Scientist: The target is an MSP domain-containing protein from the parasitic nematode Heligmosomoides polygyrus, possibly just one domain of it. The binder is a nanobody.

Target: MPFKIEPAEVTLPAAGGQSTHQLQNNTDKKMMFKVKSSNNDEYRVKPVFGFIEPTGNASIEVIRLNGAPCNDRLVVQFAPAPSDATDAKEAFGKVEEPMAMFTINLTAT

Starting nanobody: DVQLVESGGGSVQAGGSLRLSCAASGKISSIQQMGWFRQAPGKEREGVAAGSPGLDKTYYADSVKGRFTVSLDNAENTVYLQMNSLKPEDTALYYCAALSIVLPLSFRKSAVNYWGQGTQVTVSS

A model of the two together, with the target as the first chain:
Amino acid sequence: MPFKIEPAEVTLPAAGGQSTHQLQNNTDKKMMFKVKSSNNDEYRVKPVFGFIEPTGNASIEVIRLNGAPCNDRLVVQFAPAPSDATDAKEAFGKVEEPMAMFTINLTAT
Amino acid sequence: DVQLVESGGGSVQAGGSLRLSCAASGKISSIQQMGWFRQAPGKEREGVAAGSPGLDKTYYADSVKGRFTVSLDNAENTVYLQMNSLKPEDTALYYCAALSIVLPLSFRKSAVNYWGQGTQVTVSS
Repeated sequence: MPFKIEPAEVTLPAAGGQSTHQLQNNTDKKMMFKVKSSNNDEYRVKPVFGFIEPTGNASIEVIRLNGAPCNDRLVVQFAPAPSDATDAKEAFGKVEEPMAMFTINLTAT
Repeated sequence: DVQLVESGGGSVQAGGSLRLSCAASGKISSIQQMGWFRQAPGKEREGVAAGSPGLDKTYYADSVKGRFTVSLDNAENTVYLQMNSLKPEDTALYYCAALSIVLPLSFRKSAVNYWGQGTQVTVSS
């Protein structure tokens, strides 16, 4: 399994909360990631772009803002990082199709 | 744990059609992609087609594009493979597969988390 995200889903209070998710790069290549949210009004994600070293990990923080109970998703995309890339946002702008995608289900109650 | 149960295999003449089904049960919330592999005698198991629940993403091997269609019924946790215009070279044991990640560009056996038992498809000349 080339990538793993833990936890794969989360339930948070609709009034607010946060969770941390580990993105595991189980490959021997440097990878980069991009996070897309279905609800940018009630959720913030830090960071939305980054690099993961070969066999390494990165963390993203998911922050729930006050709002109505709902179901939403984060989609995390993974792609090989160019060997000379220093800015994941810029490098991801050149990606036509990611190597992998993972959906984190978000529930607010 | 996830269990996958295939059905729909059989024998047909070249040019015929078959529809495979695979029902998933157990910890289905861990499934990010479902699809089909096949293995002919003496060959490596190869990815055929896949879909992803909740995403509008599909994968097809070049050898089956335009002839095979993968579809998902999320309410029944079932993946289907509609196989049209079958050729003798499509003869293989077809395996249902489930992944805990979506691989849009490559559907490789090394990334599969759960396998079905396989269903035989035989296409005669």

Where is the site?

Colleague: It spans the target's strand from Met99 to Asn105, the loop residues Glu97 and Pro98, the N-terminal Met1 to Phe3, and Arg73, Val75 and Phe78. Numbering runs sequentially along each chain, without an antibody scheme. All structures and outcomes here are computed, and none has been confirmed by experiment.

Scientist: Tell me plainly whether K57H+L103E helps or harms predicted binding.

Colleague: It harms it greatly, leaving no reliable pose. The binder's Lys57, in CDR2, starts with a salt bridge to target Glu97 and rests on Met101, while its Leu103, in CDR3, lies against target Ala100. Losing a positive charge and adding a negative one near Glu97 may be unfavorable, but the replacements cannot be separated.

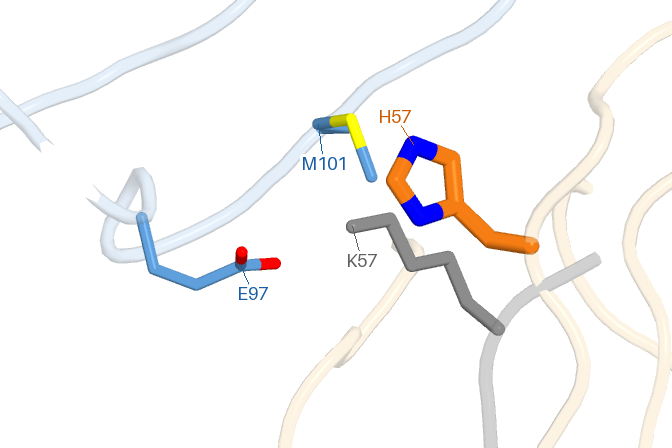
K57H beside target Glu97 and Met101, with the old side chain gray, the new one orange and target residues blue. Only one of the repeated predictions is pictured each time, with dashes for its possible hydrogen bonds; a bond that most other predictions lack is treated as absent in the text.

Scientist: Does P104R make the binder less effective in the model?

Colleague: Yes, far less effective, with no dependable pose. The binder's Pro104, in CDR3, nestles against target Glu97, Ala100 and Met101. A long, charged arginine probably fits that largely nonpolar spot poorly.

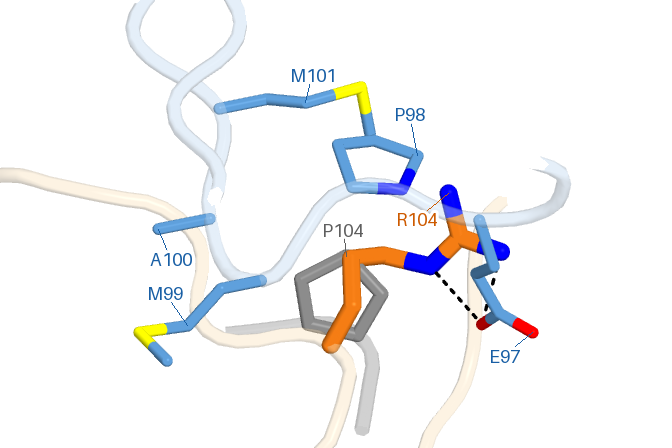
P104R with target Glu97 through Met101.

Scientist: Is K57Y+P104Q predicted to engage the target more strongly?

Colleague: No, much less strongly, and the pose is uncertain. The mutant gives up both the lysine's salt bridge to target Glu97 and the proline's compact nonpolar ring. Either could matter.

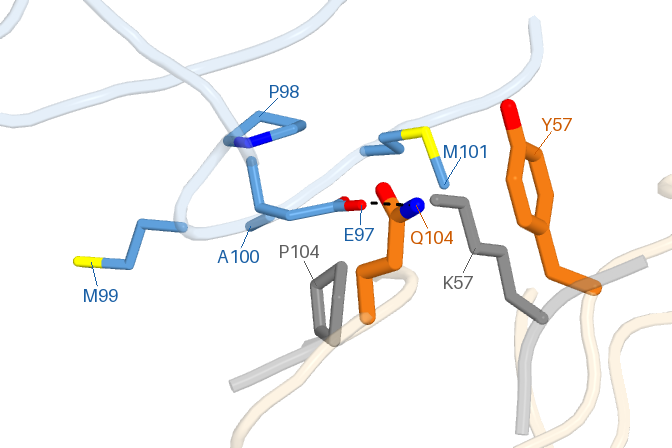
K57Y+P104Q with target Glu97 through Met101.

Scientist: In predicted binding, is G54Q an improvement or a regression?

Colleague: An improvement, so it becomes the running best. This CDR2 position keeps its backbone hydrogen bond to target Arg73, and the new side chain reaches target Thr103. That added packing, which glycine cannot offer, likely explains the gain.

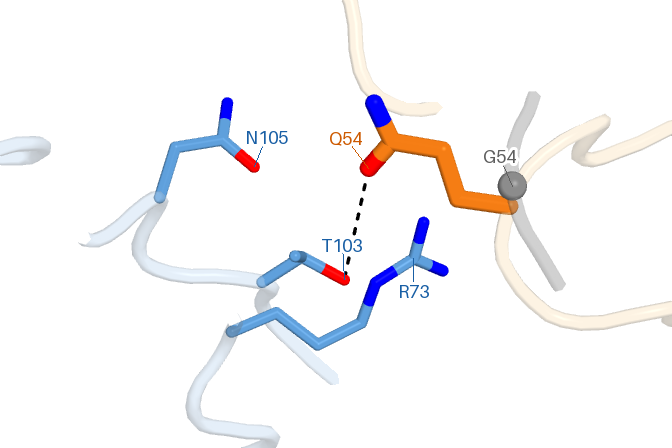
G54Q with target Arg73, Thr103 and Asn105.

Scientist: Does S100V help or harm modelled binding?

Colleague: It harms it badly, and no credible pose emerges. The binder's Ser100, in CDR3, only grazes target Met1 and Phe102, so contacts hardly explain this. The loop may need a polar group there.

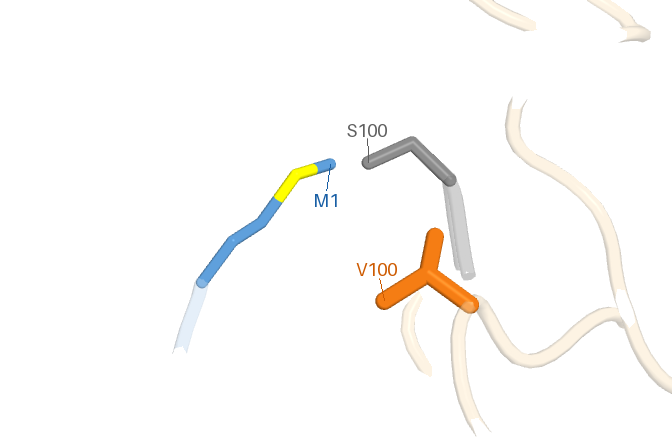
S100V near target Met1.

Scientist: Is S100G expected to make the binder less effective?

Colleague: Yes, far less, again without a trustworthy pose. Both a branched nonpolar side chain and none at all fare poorly, which suggests that serine helps shape CDR3.

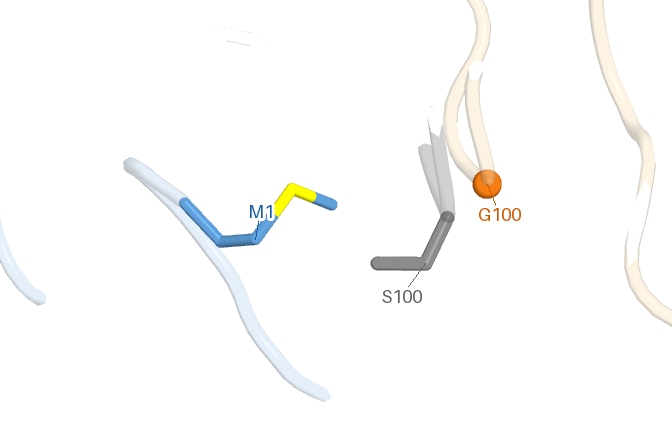
S100G near target Met1.

Scientist: Will P104V+L105G let the binder engage more strongly in the prediction?

Colleague: Yes, more strongly, and both replacements carry forward. Where proline touched target Glu97 and Met101, valine covers Glu97 through Met101 and forms a backbone-to-backbone hydrogen bond with Met99, plausibly using the amide hydrogen that proline lacks. The binder's Gly105 gives up most of leucine's contact with Glu97. Elsewhere, binder Ile101 reaches target Phe78, and binder Lys57 loses its salt bridge, which thus looks dispensable. The credit belongs to the pair.

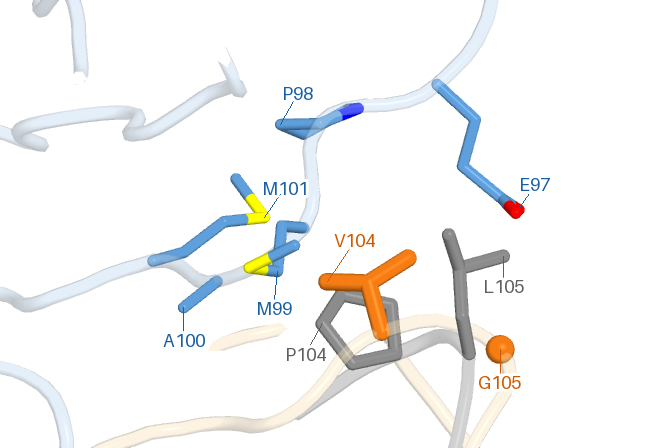
P104V+L105G with target Glu97 through Met101.

Scientist: Is S110E a predicted improvement or regression over the running best?

Colleague: Neither; it performs about on par and is not kept. The binder's Ser110, in CDR3, just brushes target Met1, and glutamate makes no lasting contact, so the charge probably sits in solvent.

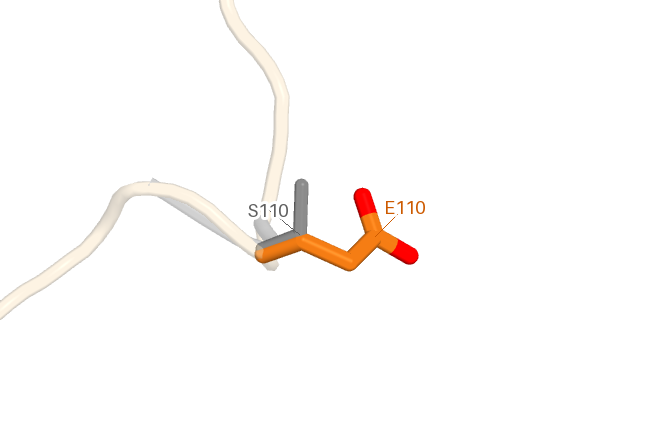
S110E, with no target residue close enough to be drawn.

Scientist: Plainly, does S29T+A111L help or harm computed binding?

Colleague: It harms it. In CDR1, threonine loses serine's faint touch on target Glu9. In CDR3, leucine presses on target Pro2, which alanine only skims. These contacts don't explain the decline, but they show that added packing need not improve a mutant.

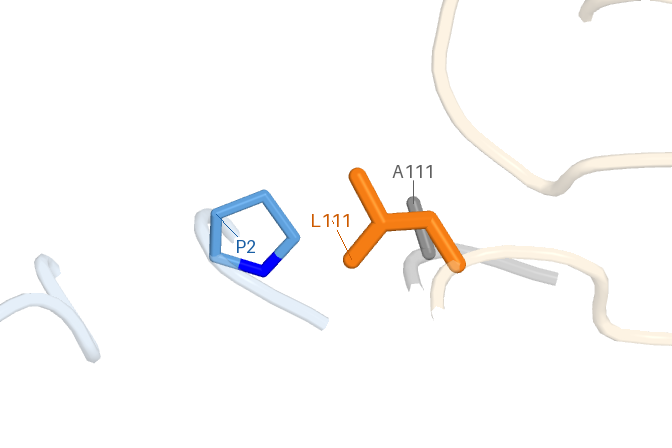
A111L beside target Pro2.

Scientist: Does L103Q render the binder less effective, as predicted?

Colleague: Yes, less effective. In the running best, binder Leu103 lightly touches target Pro2 and Met99, and glutamine is just as marginal against Met99 and Ala100. The contacts say little, though these nonpolar neighbors may prefer leucine to an amide.

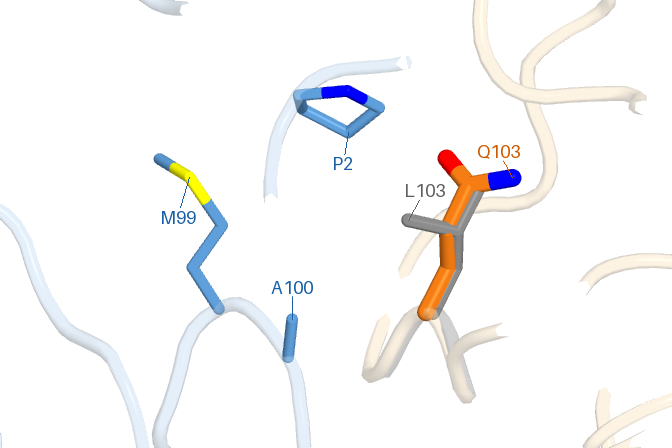
L103Q with target Pro2, Met99 and Ala100.

Scientist: Should we expect I101Q+L103W to engage more strongly?

Colleague: No, far less strongly, with no settled pose. The binder's Ile101, in CDR3, fills a hydrophobic patch formed by target Pro2, Phe3, Phe78, Ala100 and Phe102. A polar glutamine probably suits it badly, although the bulky tryptophan could also be responsible.

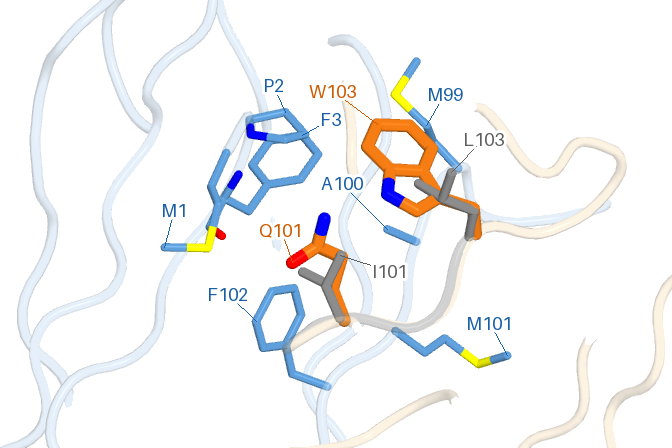
I101Q+L103W with target Met1 through Phe3 and Met99 through Phe102.

Scientist: For modelled binding, is V104S an improvement or a regression?

Colleague: A large regression. Serine keeps the backbone bond to target Met99, still touches Glu97 and adds a hydrogen bond to the Pro98 backbone. However, it loses valine's packing on Pro98 through Met101. I infer that hydrogen bonds cannot replace nonpolar bulk here.

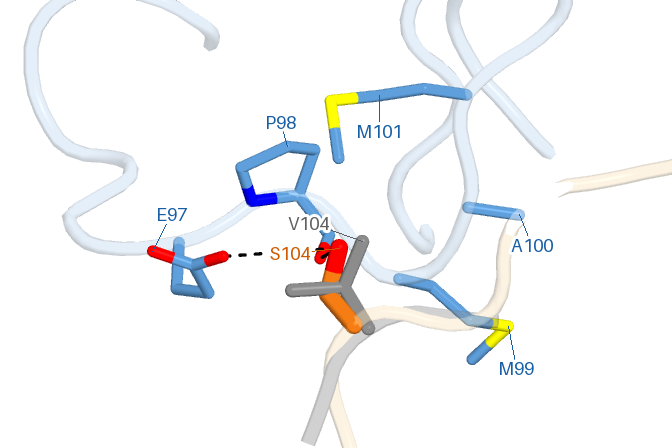
V104S with target Glu97 through Met101.

Scientist: Does V102G+L103T help or harm predicted binding?

Colleague: It harms it severely, and the model cannot place the binder reliably. The binder's Val102, in CDR3, pairs its backbone with target Met101 and leans on that residue. Glycine removes the side chain and may loosen the pairing, while threonine takes away the neighboring leucine. Their shares are unknown.

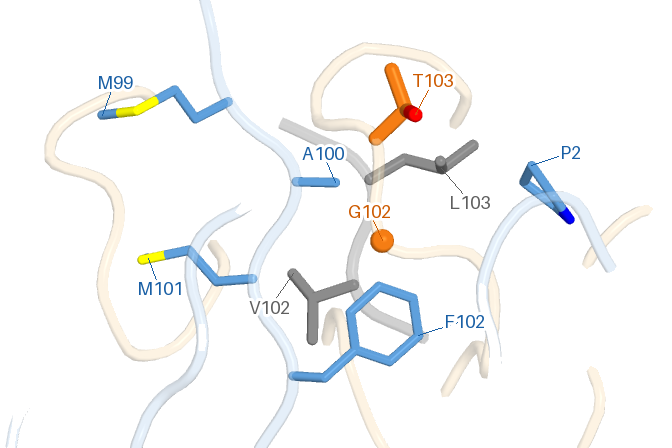
V102G+L103T with target Pro2 and Met99 through Phe102.

Scientist: Is S29H+I101L predicted to be less effective?

Colleague: Yes, less effective. Histidine, like serine, only skirts target Glu9. Leucine keeps target Pro2, Phe3 and Phe102 but misses Phe78 and Ala100. Binder Gln54 also loses its bond to target Arg73, while binder Ala111 and Asn113 settle onto target Pro2 and Met1, respectively. Isoleucine's branching may fit better, but this mutant doesn't isolate it.

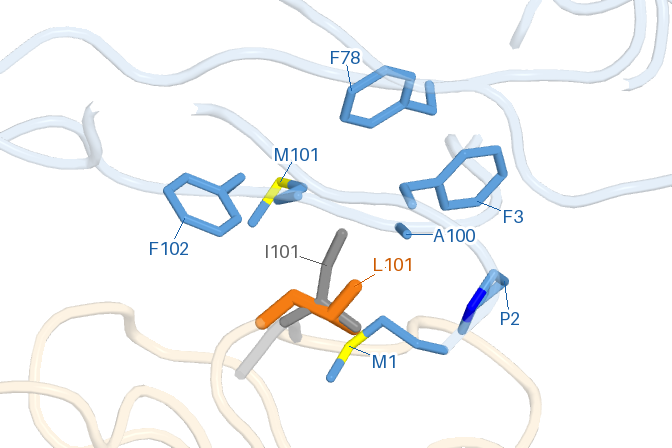
I101L with target Pro2, Phe3, Phe78, Ala100 and Phe102.

Scientist: Will N113A strengthen the computed engagement?

Colleague: No, it engages about as strongly and is not adopted. The binder's Asn113, in CDR3, has only a glancing contact with target Met1, and alanine loses it at little apparent cost.

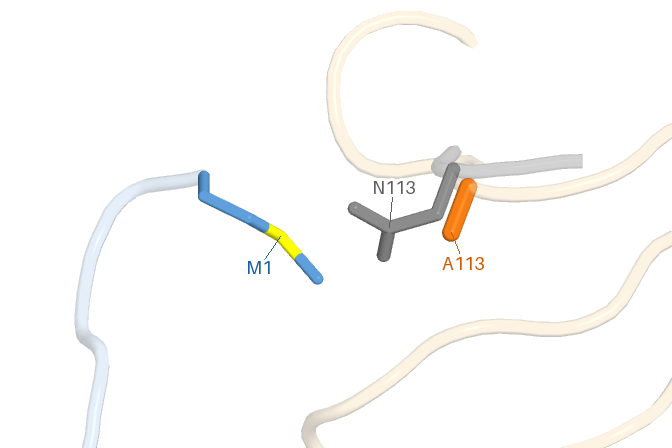
N113A near target Met1.

Scientist: Against the running best, is S100N+V104P a predicted improvement or regression?

Colleague: A large regression. Asparagine just skims target Phe102, losing serine's light touch on Met1. Proline retains target Glu97, Pro98 and Met101, but loses Met99, Ala100 and the backbone bond, though binder Leu103 now meets Ala100. Proline's inability to donate that bond is a plausible cause.

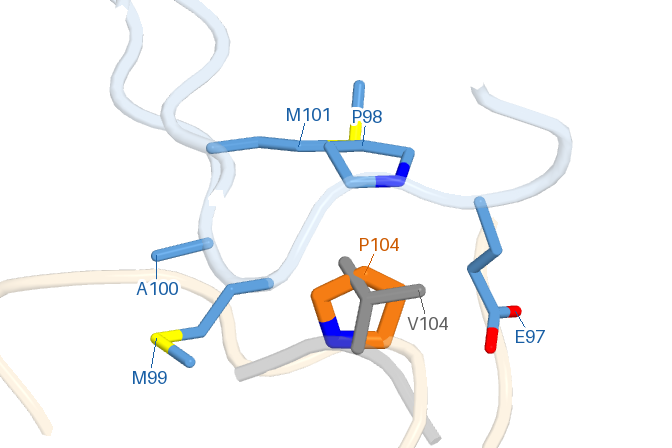
V104P with target Glu97 through Met101.

Scientist: Tell me whether L55M+G105N helps or harms in the model.

Colleague: It harms predicted binding. The binder's Leu55, in CDR2, bridges target Val75 and Met101, whereas methionine holds only Met101. Asparagine gains a hydrogen bond to target Glu97, but the lost packing or the lost flexibility of glycine may outweigh it.

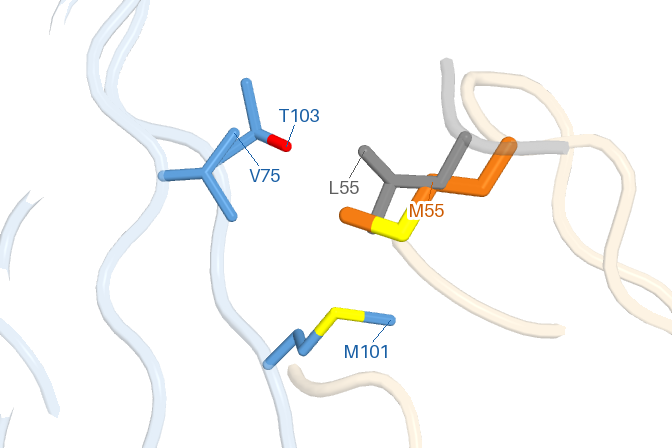
L55M with target Val75, Met101 and Thr103.

Scientist: Does K57Y+S100N make the binder less effective in the prediction?

Colleague: No, more effective, and this becomes the running best. Tyrosine rests on target Met101 as lysine did, with no salt bridge left to sacrifice. Asparagine sits against target Met1, which serine only grazed. Binder Ile101 trades target Phe78 and Ala100 for Met101. Both replacements appeared in poor mutants that lacked valine at binder position 104, so context seems to matter, and neither earns the credit alone.

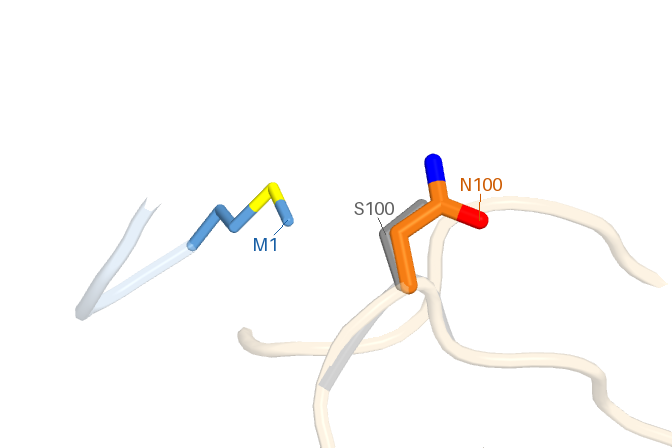
S100N beside target Met1.

Scientist: Is N100R+V102Y expected to engage the target more strongly?

Colleague: No, far less strongly. Arginine loses asparagine's packing on target Met1 and only brushes Phe102. Tyrosine keeps valine's backbone bond and contact with target Met101. The lost Met1 contact may contribute, as may crowding by either large side chain.

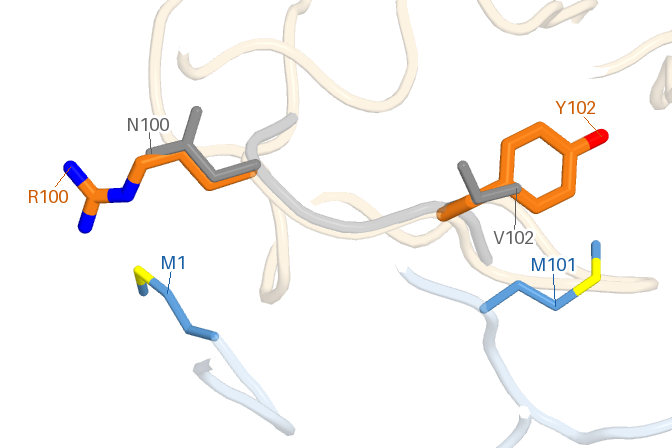
N100R+V102Y with target Met1 and Met101.

Scientist: Which design comes out best overall?

Colleague: The one carrying G54Q+K57Y+S100N+P104V+L105G. Its predicted binding is far better than the start's, and its interface is modelled with confidence.

Final nanobody: DVQLVESGGGSVQAGGSLRLSCAASGKISSIQQMGWFRQAPGKEREGVAAGSPQLDYTYYADSVKGRFTVSLDNAENTVYLQMNSLKPEDTALYYCAALNIVLVGSFRKSAVNYWGQGTQVTVSS

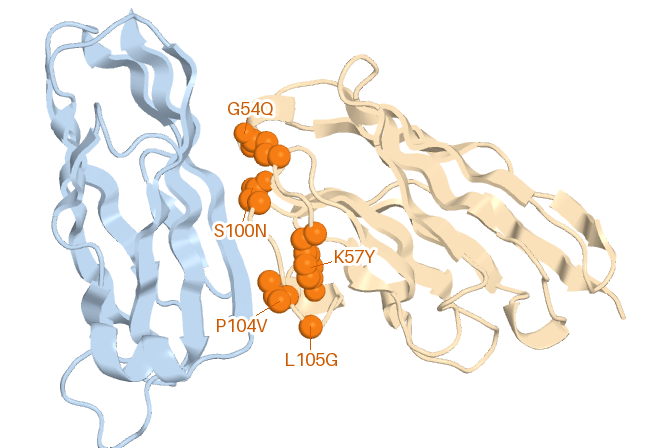
The final complex, with the target pale blue, the binder pale orange and the side chains that differ from the start as orange spheres.

Scientist: So what does this target want from a binder?

Colleague: The predictions favor a CDR3 that pairs with the target's strand and covers its nonpolar surface. Binder Val102 and Val104 make backbone bonds to target Met101 and Met99, respectively, and compact hydrophobic side chains suit both places. Binder Ile101 covers target Pro2, Phe3, Met101 and Phe102. Binder position 100 seems to want a small polar residue, position 103 favors leucine, and glycine is accommodated at 105.

From CDR2, Leu55 and Tyr57 also gather on target Met101. Binder Gln54 rests on target Thr103 and, in the final model, hydrogen bonds to Asn105 rather than Arg73. In CDR1, the unchanged Gln32 lies against target Phe102 and Thr103 and bonds to the latter's backbone.

The predictions disfavor serine, arginine or a return to proline at binder position 104, valine or glycine at 100, and glutamine at 103. Mutants that alter Ile101, Val102 or Leu55 also fare worse, though always alongside another replacement. Binder positions 110 and 113 tolerate the changes tried. Trading nonpolar packing for polar contacts around target Glu97 and Pro98 looks like a poor bargain.